# Side chains at the interface of a minibinder and a methyltransferase

The target was a class I SAM-dependent methyltransferase from Chloroflexota.

Target sequence: MITNQRIRLYEQTTLFDRVGEAIRPGGMALTDHALNLCDLPSGSRLLDVGCGPGAAMAYLSDHYDYQVFGCDPSAQLLQTAYHHGVRSVVRAIGEQLPFASAKLDAIMTECSLSVMQNAEIALQEFARILRPDGYLILNDFYVRNPAGMAAMRCLPVDSCLGGALPQTDIIRRIERHGFRVMVWEDHTDALLIFTAQLIWRHGSMQKFWCRASSHADPMQVQTAIAQAKPGYFLLIAQKGGRDG

Starting binder sequence: MELLKRLKELIKELTKAGNKKSAIKAYRFLKQVGEEFPDYMDEDEAEEFKEEIQEYMKKIAEYFPEYFSKADK

In silico complex, binder last:
């Protein structure tokens, strides 16, 4: 049954066309906020894991003096990035990053870790390529009501919603890989504003889900959301230093 | 509260003028938001949000009474 494969929502860029200027919760304001919480000097090397069409990379190149790289597993999204002038990109999965050990000052990953096949191996790679005291800046969905996690995982849509975990599990996962979590912030209001933008464009989230997948039942999706009560977070972690 | 303030700002960004089409679209948008956002909230937050949204929708209908003869409730 080829037609019942999971739908990779993040590759359906037309669903997000004209939804403001951001294609993710919090937009560039959340990116600026996260960077203000980090001590990253001019010339710092940043990698955007799951860079998609490169909107964040373009923004960073225009507004900051960083050396910005990006990676994404989708050839389609990287072709879009290339056509829009975002050229420091490579096709890769987070579980196998083509960067030398200890060469990056920061990794940004937004709505990407929860959709990776093996987040543990991806975190090992993040720790490997970051310099000591380098930053991991993570934005993703989380589950605020764990009783609803099973419903979320059963959804036939490959999205950050399906891979979301409770706060404590996310923090524990990050810390197991040699990171010290410095910041955890709830930004569920950013998720709700993003959802409002989708409602504005499509009329309802039911209509959005109908357009996103011919096989996803919008009522099943909305029921899972009501049970799990997903939120959105900013996490900033720092790789252990040489002394540690 | 803070979420409603951000929604008001979003409506201003998404509409260009206070004409009939913008007011009707904003009202329908807020109605849909009021029905969907409670799924992300606990019971107390959801009830407060529903009341705030209905109050804002009522103000829109009252500001353009010729467009919303029975849309108050």
């Amino acid at each position: 049954m080829i037609t019942n494969q999971r739908i990779r929502l993040y590759e359906q860029t037309t669903l997000f066309d004209r939804v403001g200027e951001a294609i993710r919760p919090g937009g560039m304001a959340l990116t600026d906020h996260a960077l203000n919480l980090c001590d990253l000097p001019s010339g710092s090397r940043l990698l955007d894991v799951g860079c998609g069409p490169g909107a964040a990379m373009a923004y960073l190149s225009d507004h900051y003096d960083y050396q910005v790289f990006g990676c994404d597993p989708s050839a389609q999204l990287l072709q879009t990035a290339y056509h829009h002038g975002v050229r420091s990109v490579v096709r890769a999965i987070g579980e196998q990053l083509p960067f030398a050990s200890a060469k990056l000052d920061a990794i940004m990953t937004e709505c990407s870790l929860s959709v990776m096949q093996n987040a543990e191996i991806a975190l090992q790679e993040f720790a490997r390529i970051l310099r000591p005291d380098g930053y991991l800046i993570l934005n993703d969905f989380y589950v605020r009501n764990p009783a609803g996690m099973a419903a979320m995982r059963c959804l036939p849509v490959d999205s950050c919603l399906g891979g979301a975990l409770p706060q404590t599990d996310i923090i524990r996962r990050i810390e197991r890989h040699g990171f010290r979590v410095m910041v955890w912030e709830d930004h569920t209001d950013a998720l709700l504003i993003f959802t409002a933008q989708l409602i504005w464009r499509h009329g309802s989230m039911q209509k959005f889900w109908c357009r996103a997948s011919s096989h996803a039942d919008p009522m099943q999706v909305q029921t899972a959301i009501a049970q799990a009560k997903p939120g959105y977070f900013l996490l900033i972690a720092q790789k252990g230093g040489r002394d540690g | 509260m803070e979420l409603l303030k951000r929604l008001k700002e979003l409506i201003k960004e998404l509409t260009k003028a206070g004409n009939k089409k913008s007011a009707i679209k904003a009202y329908r948008f807020l109605k849909q938001v009021g029905e969907e956002f409670p799924d992300y909230m606990d019971e107390d937050e959801a009830e407060e949000f529903k009341e705030e949204i209905q109050e804002y929708m009522k103000k829109i209908a009252e500001y353009f009474p010729e467009y919303f003869s029975k849309a108050d409730k």

All structures and effects described here are model predictions, and none has been checked by experiment.

## Binder helices 1 and 2

The first candidate carried E13K and A26I, and the modelled interaction got stronger. Binder position 13, in helix 1, made no lasting target contact as either glutamate or lysine. In helix 2, Ala26 had only grazed the target's Trp200, whereas the larger isoleucine rested against it. Covering more of that aromatic ring was the likelier source of the gain, although the mutations were not separated. This candidate became the parent sequence.

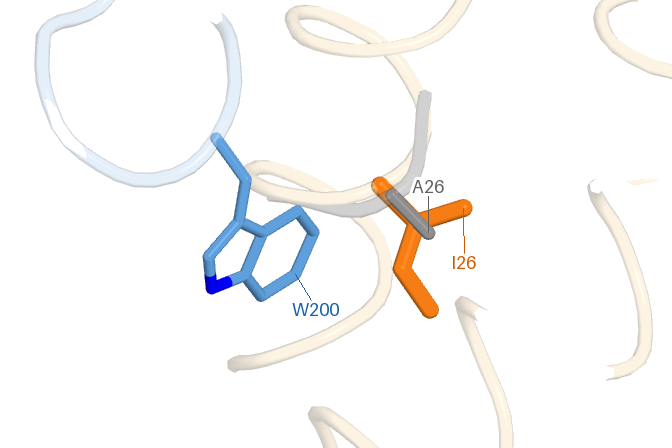
A26I beside target Trp200, with the old side chain in gray, the new one in orange and the target in blue. The close-ups each come from a single predicted structure, whose polar contacts are dashed; the text follows the consensus of the predictions, so the two can differ.

R6M together with Y40F weakened the modelled interaction. In binder helix 1, Arg6 had lain against target Asp189 and Ile193; methionine kept Ile193 but exchanged Asp189 for Leu15. In helix 2, Phe40 retained the tyrosine's contacts with target Leu191, Leu192, Ile225 and Pro230, and its backbone hydrogen bond to Arg144. The binder shifted, however, and its Leu3, Leu7 and Leu10 lost contacts, which may have outweighed small gains elsewhere. Both mutations were discarded.

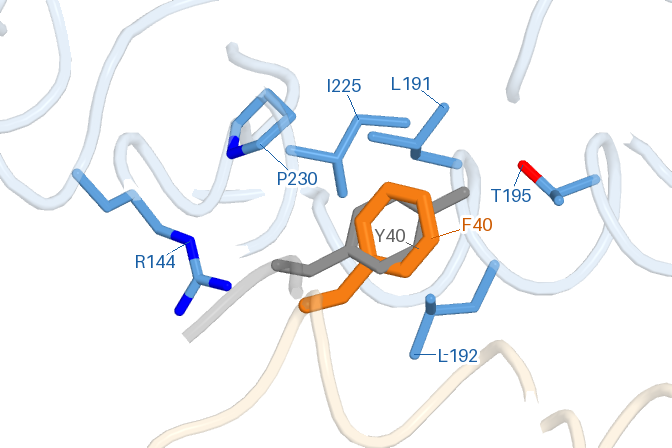
Y40F among target Arg144, Leu191, Leu192, Thr195, Ile225 and Pro230.

With L14I, F29I and D39F, the modelled interaction was also weaker. Binder Ile14 still met target Trp200, and Phe39, late in helix 2, added target Gln222 but lost the backbone hydrogen bond to Lys229. Binder Phe29, in the middle of that helix, had spanned target Ala196, Ile199 and Trp200, while isoleucine reached only the tryptophan. The binder's Ile26 also came off that ring. Poorer coverage of this hydrophobic patch was a plausible cause, and the parent sequence stayed.

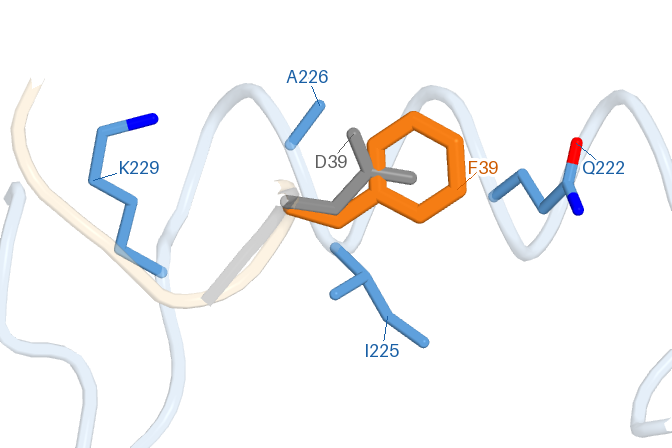
D39F with target Gln222, Ile225, Ala226 and Lys229.

The pair L10S and K25R gave a weaker modelled interaction and was dropped. Binder Leu10 had sat on target Ala196 and Gln197, but the small, polar serine merely brushed Ile193 and Gln197. In binder helix 2, Arg25 kept the lysine's contact with target Trp200 and added a hydrogen bond to its backbone. That bond apparently could not make up for the missing leucine.

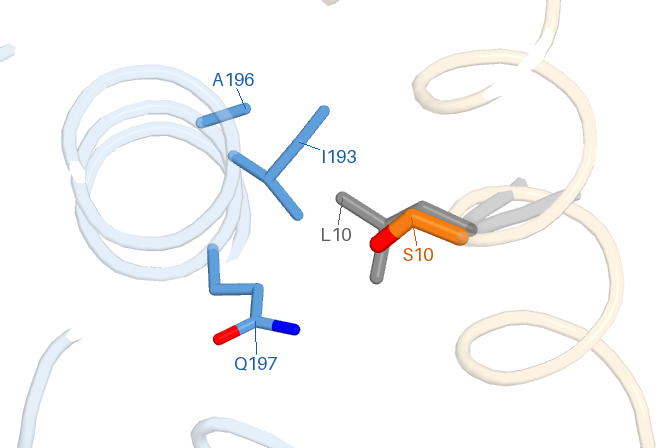
L10S facing target Ile193, Ala196 and Gln197.

## Helix 2 and its flanking loops

F37L and P38K left the modelled interaction about the same. Binder Phe37 had touched target Leu192, Thr195 and Ala196. Leucine held on to Leu192 and Thr195, while the binder's Val33 took over Ala196, perhaps compensating for the missing ring. Binder Pro38 had been only marginally in contact with target Lys229, and lysine found no regular partner. Neither mutation was kept.

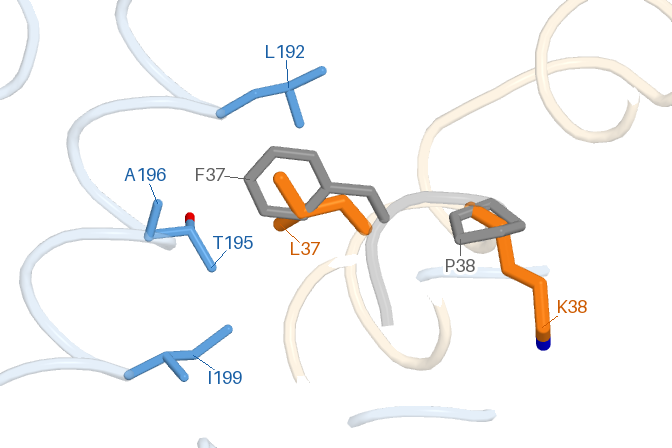
F37L and P38K near target Leu192, Thr195, Ala196 and Ile199.

When F37L was combined with D39L, the modelled interaction again hardly changed. Binder Leu37 gave up target Ala196 as before. Leu39 preserved the aspartate's contact with target Ala226 and its backbone hydrogen bond to Lys229, and it also reached Gln222. A small loss and a small gain may have cancelled, or both may have mattered little. The parent sequence was retained.

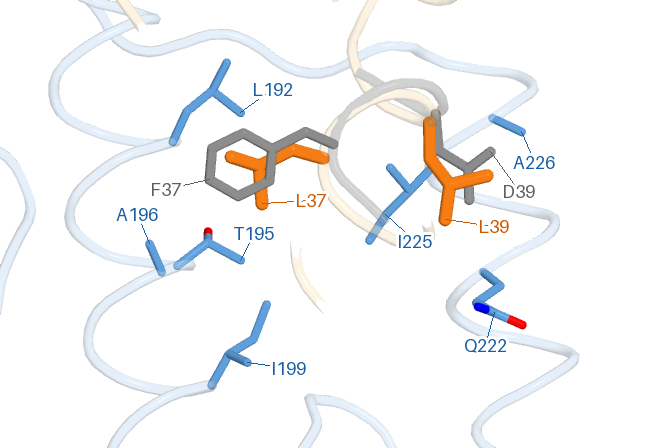
D39L and F37L with target Leu192, Thr195, Ala196, Ile199, Gln222, Ile225 and Ala226.

The next candidate, I26F with F29M and M41E, made the modelled interaction much weaker and was rejected. The binder could not be placed reliably, so only the old contacts offered clues. Binder Ile26 and Phe29 had both leaned on target Trp200, and Met41, in the loop after helix 2, had bonded through its backbone to target Lys229. Reshaping neighbors around the same ring may have spoiled the fit, but the new charge could also have contributed.

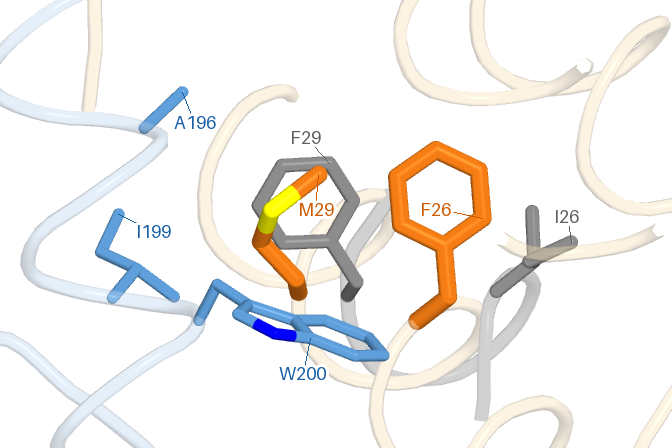
F29M and I26F beside target Ala196, Ile199 and Trp200.

K16G, S22Y and D39L together strengthened the modelled interaction. Binder position 16, in the loop before helix 2, remained away from the target. Ser22 had lacked a partner, but tyrosine reached target Trp200. Binder Leu39 lay against target Gln222, Ile225 and Ala226 and kept the backbone bond to Lys229. Meanwhile, binder Glu36 switched its hydrogen bond from the target's Met205 backbone to Gln222, and binder Phe37 lost Thr195.

Since D39L had brought no gain alongside F37L, the added aromatic contact was an attractive explanation, though unproven. All three mutations entered the parent sequence.

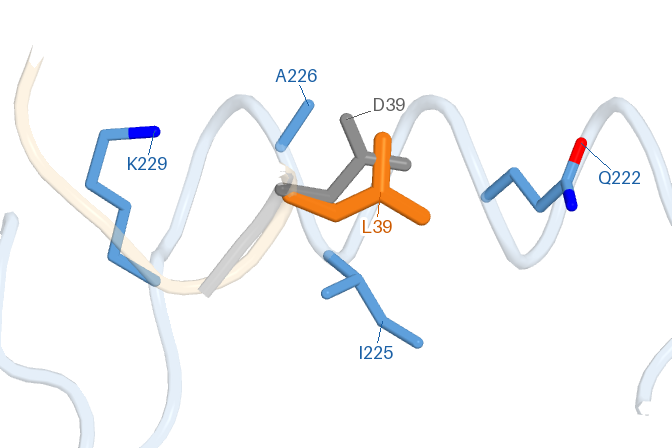
D39L against target Gln222, Ile225, Ala226 and Lys229.

For F29W, V33Y and D42Q, the modelled interaction became far weaker. Binder Trp29 kept target Ile199 and Trp200 but lost Ala196. One helical turn along, Tyr33 pressed on target Ala196 and Ile199, which valine had only skimmed, and binder Glu36 lost Ile199. Loop position 42 still just grazed target Lys229. The enlarged side chains may have crowded each other, although the contacts alone did not explain so large a drop. The candidate was set aside.

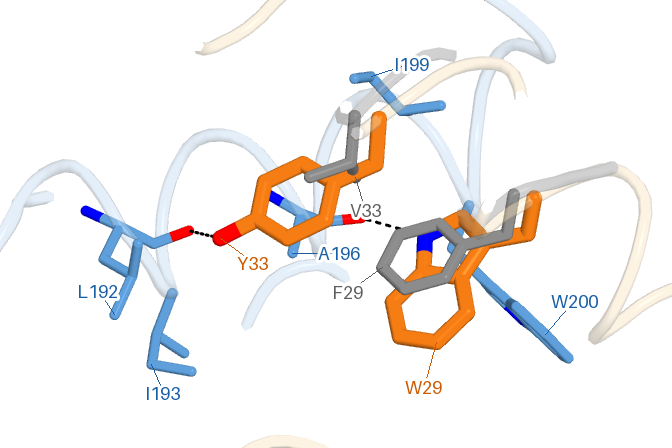
F29W and V33Y over target Leu192, Ile193, Ala196, Ile199 and Trp200.

Combining K25R, F37L and Y56E made no clear difference to the modelled interaction, and none was adopted. Binder Arg25 again bonded to the backbone of target Trp200, and Leu37 kept target Leu192 while trading Ala196 for Thr195. Binder position 56, in helix 3, had no stable target contact either way. The tolerance of K25R here supported L10S as the cause of the earlier loss.

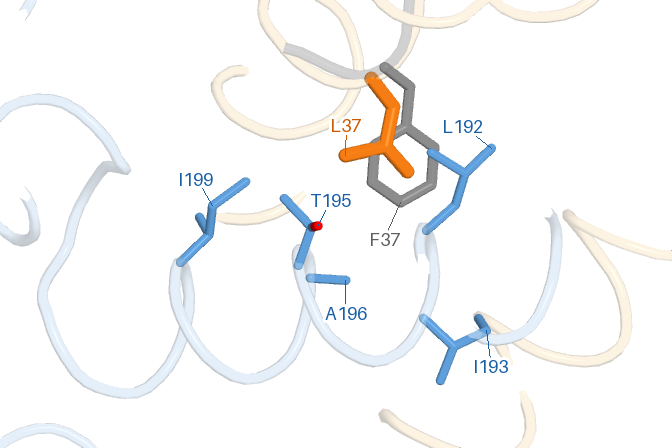
F37L with target Leu192, Ile193, Thr195, Ala196 and Ile199.

## The binder face from helix 1 to position 41

The modelled interaction stayed about level with R6M and E36D. Binder Met6 met target Asp189 and Ile193, just as arginine had. The shorter Asp36 kept the glutamate's contacts with target Ile199 and Met205 but lost its hydrogen bond to Gln222. Neither that bond nor the arginine's charge seemed essential, and the parent sequence was unchanged.

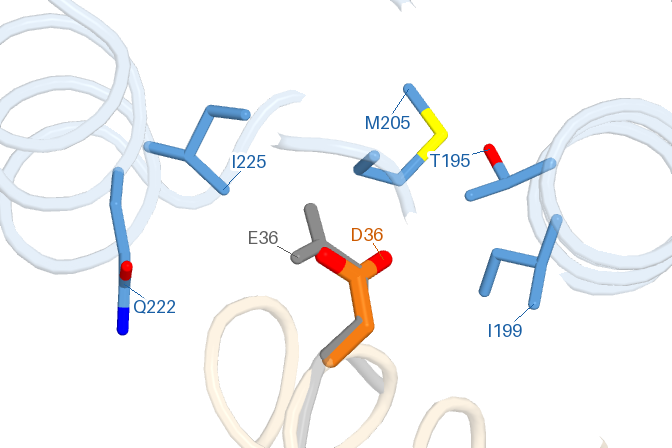
E36D near target Thr195, Ile199, Met205, Gln222 and Ile225.

F29L with M41F likewise had little effect on the modelled interaction and was not carried forward. Unlike isoleucine, binder Leu29 covered target Ala196, Ile199 and Trp200 together. Leucine branches farther from the backbone, which may have let it mimic phenylalanine's reach. Binder Phe41 kept the backbone bond to target Lys229 and added a contact with Leu192, which could have masked a small cost at position 29.

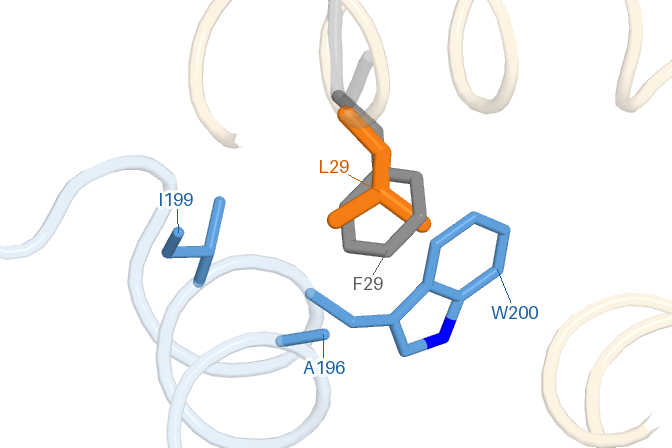
F29L across target Ala196, Ile199 and Trp200.

A candidate bearing L3G and Y40D showed a far weaker modelled interaction and was discarded. Binder Leu3, early in helix 1, had covered target Asp189, Leu192 and Ile193, while Tyr40 had occupied the neighboring hydrophobic site. After the mutations the binder moved: Gly3 only brushed target Ile199, Gly203 and Ser204, and Asp40 only brushed Lys207. Removing so much nonpolar bulk around target Leu192 probably unseated this end of the interface.

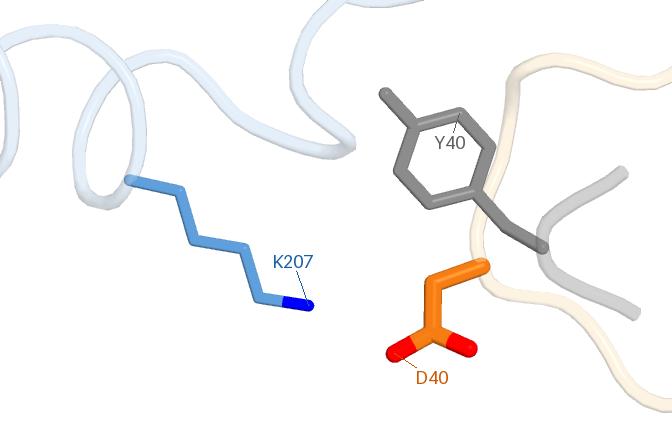
Y40D near target Lys207, with the old binder superimposed on the new pose.

L14V, K25F and F29V produced a weaker modelled interaction, so the parent sequence stood. All three binder positions still touched target Trp200, but Val29 no longer reached Ala196 or Ile199, and binder Tyr22 lost the tryptophan. The result echoed the F29I candidate and suggested that branching close to the backbone suited position 29 poorly. Both candidates had also changed binder Leu14, however, so the cause remained shared or uncertain.

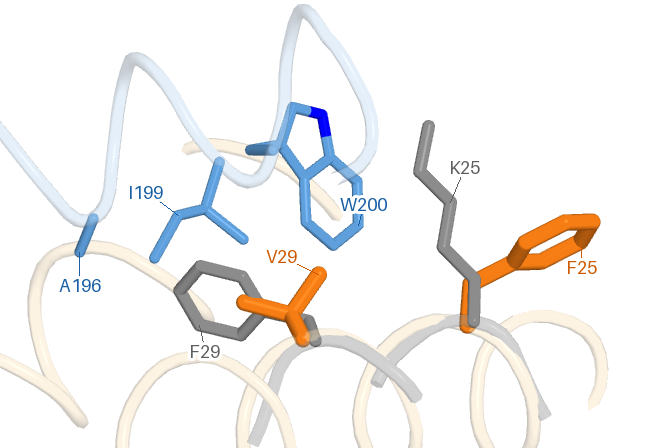
F29V and K25F beside target Ala196, Ile199 and Trp200.

With F29E and Y40S, the modelled interaction weakened sharply, and no trustworthy arrangement of the complex emerged. Binder Phe29 and Tyr40 had each covered a hydrophobic patch on the target. A carboxylate is costly to bury and serine is too small to replace a ring, so either could have contributed. Both mutations were rejected.

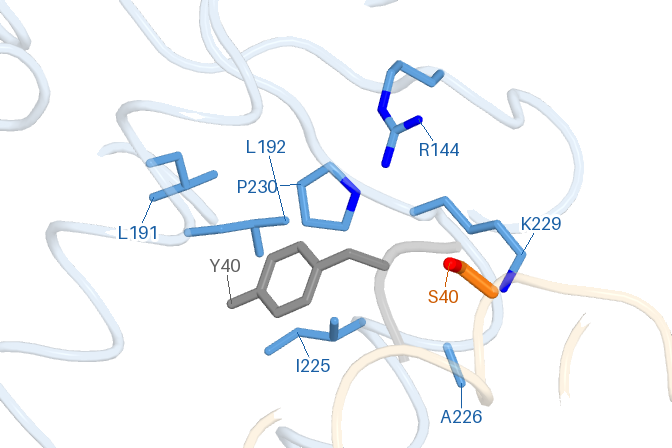
Y40S, superimposed on the earlier design's pose, with target Arg144, Leu191, Leu192, Ile225, Ala226, Lys229 and Pro230.

The combination Q32I, E36Q and Y40E weakened the modelled interaction and was not kept. Along binder helix 2, Ile32 retained target Ile199 but lost Ser204, and Gln36 lost the hydrogen bond to target Gln222. Binder Glu40 preserved the backbone bond to target Arg144, yet of the tyrosine's hydrophobic partners it held only Ile225. Uncovering target Leu191, Leu192 and Pro230 seemed the likeliest cost.

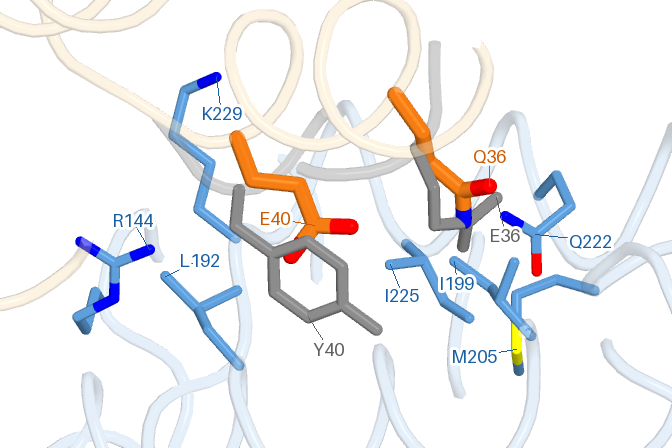
Y40E and E36Q with target Arg144, Leu192, Ile199, Met205, Gln222, Ile225 and Lys229.

E9A, Y40F and Y63K left the modelled interaction essentially unchanged, and the parent sequence remained. Binder positions 9 and 63, in helices 1 and 3, had no persistent target contacts before or after. Phe40 reproduced all of the tyrosine's contacts, suggesting that the ring mattered more than the hydroxyl. R6M and Y40F had now each been tolerated apart, so their earlier joint loss may have depended on the pairing or on the older parent sequence.

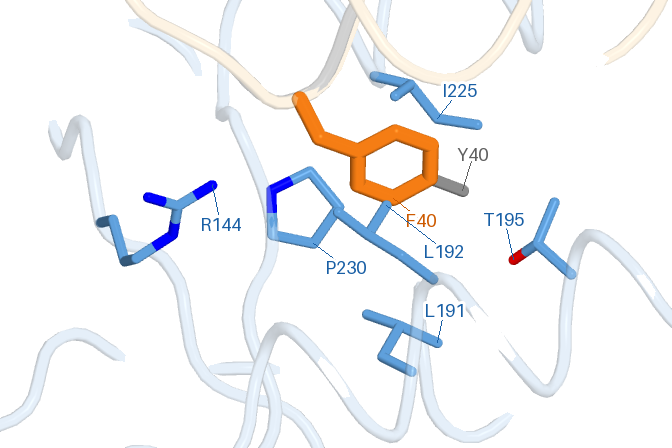
Y40F surrounded by target Arg144, Leu191, Leu192, Thr195, Ile225 and Pro230.

Under L3V, L7Y and L14Y, all in binder helix 1, the modelled interaction got weaker. Binder Val3 kept target Leu192 and Ile193 but lost Asp189, Tyr7 lost target Ile193, and Tyr14 left Trp200 and only grazed the target's Tyr10. Binder Leu10 and Thr15 lost their contacts too. The bulky tyrosines may have kept the helix from lying flat, and the candidate was dropped.

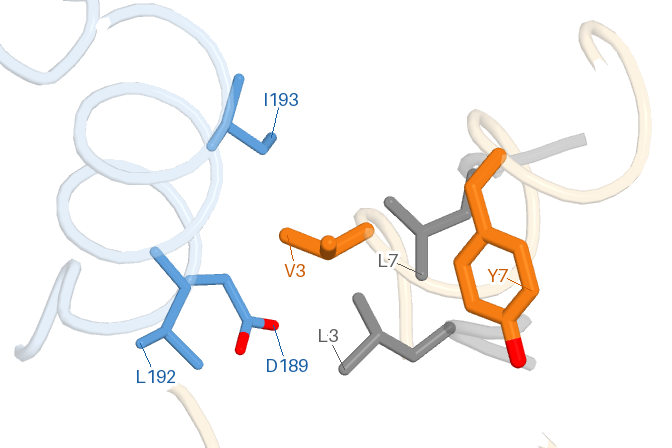
L3V and L7Y near target Asp189, Leu192 and Ile193, with the old binder superimposed on the new pose.

## The whole interface

The best design carried E13K, K16G, S22Y, A26I and D39L. Its interface was predicted with confidence, and its modelled interaction was stronger than that of the starting binder.

Final binder sequence: MELLKRLKELIKKLTGAGNKKYAIKIYRFLKQVGEEFPLYMDEDEAEEFKEEIQEYMKKIAEYFPEYFSKADK

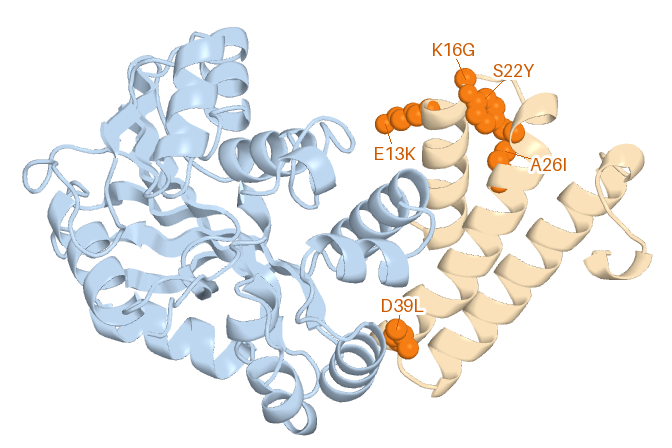
The final complex, with the target in pale blue, the binder in pale orange and the side chains that differ from the start as orange spheres.

Overall, the predictions favored broad hydrophobic coverage of the target helix from Asp189 to Trp200. Both gains added a binder side chain against that tryptophan, isoleucine at position 26 and then tyrosine at 22. Binder position 29 did best with phenylalanine or leucine, which spanned target Ala196, Ile199 and Trp200. In helix 1, the predictions favored keeping the leucines at 3, 7, 10 and 14.

At the other end, they favored tyrosine or phenylalanine at binder position 40, against target Leu191, Leu192, Ile225 and Pro230, with backbone hydrogen bonds to Arg144 and Lys229 nearby. Leucine suited binder position 39, position 37 accepted phenylalanine or leucine, and position 36 accepted either acidic residue.

Although mutations were always tried in combination, the predictions argued against small or charged side chains at binder positions 29 and 40, and against glycine at 3 or serine at 10. They also disfavored isoleucine, valine or methionine at 29, and paired large rings at 29 and 33 or at 7 and 14.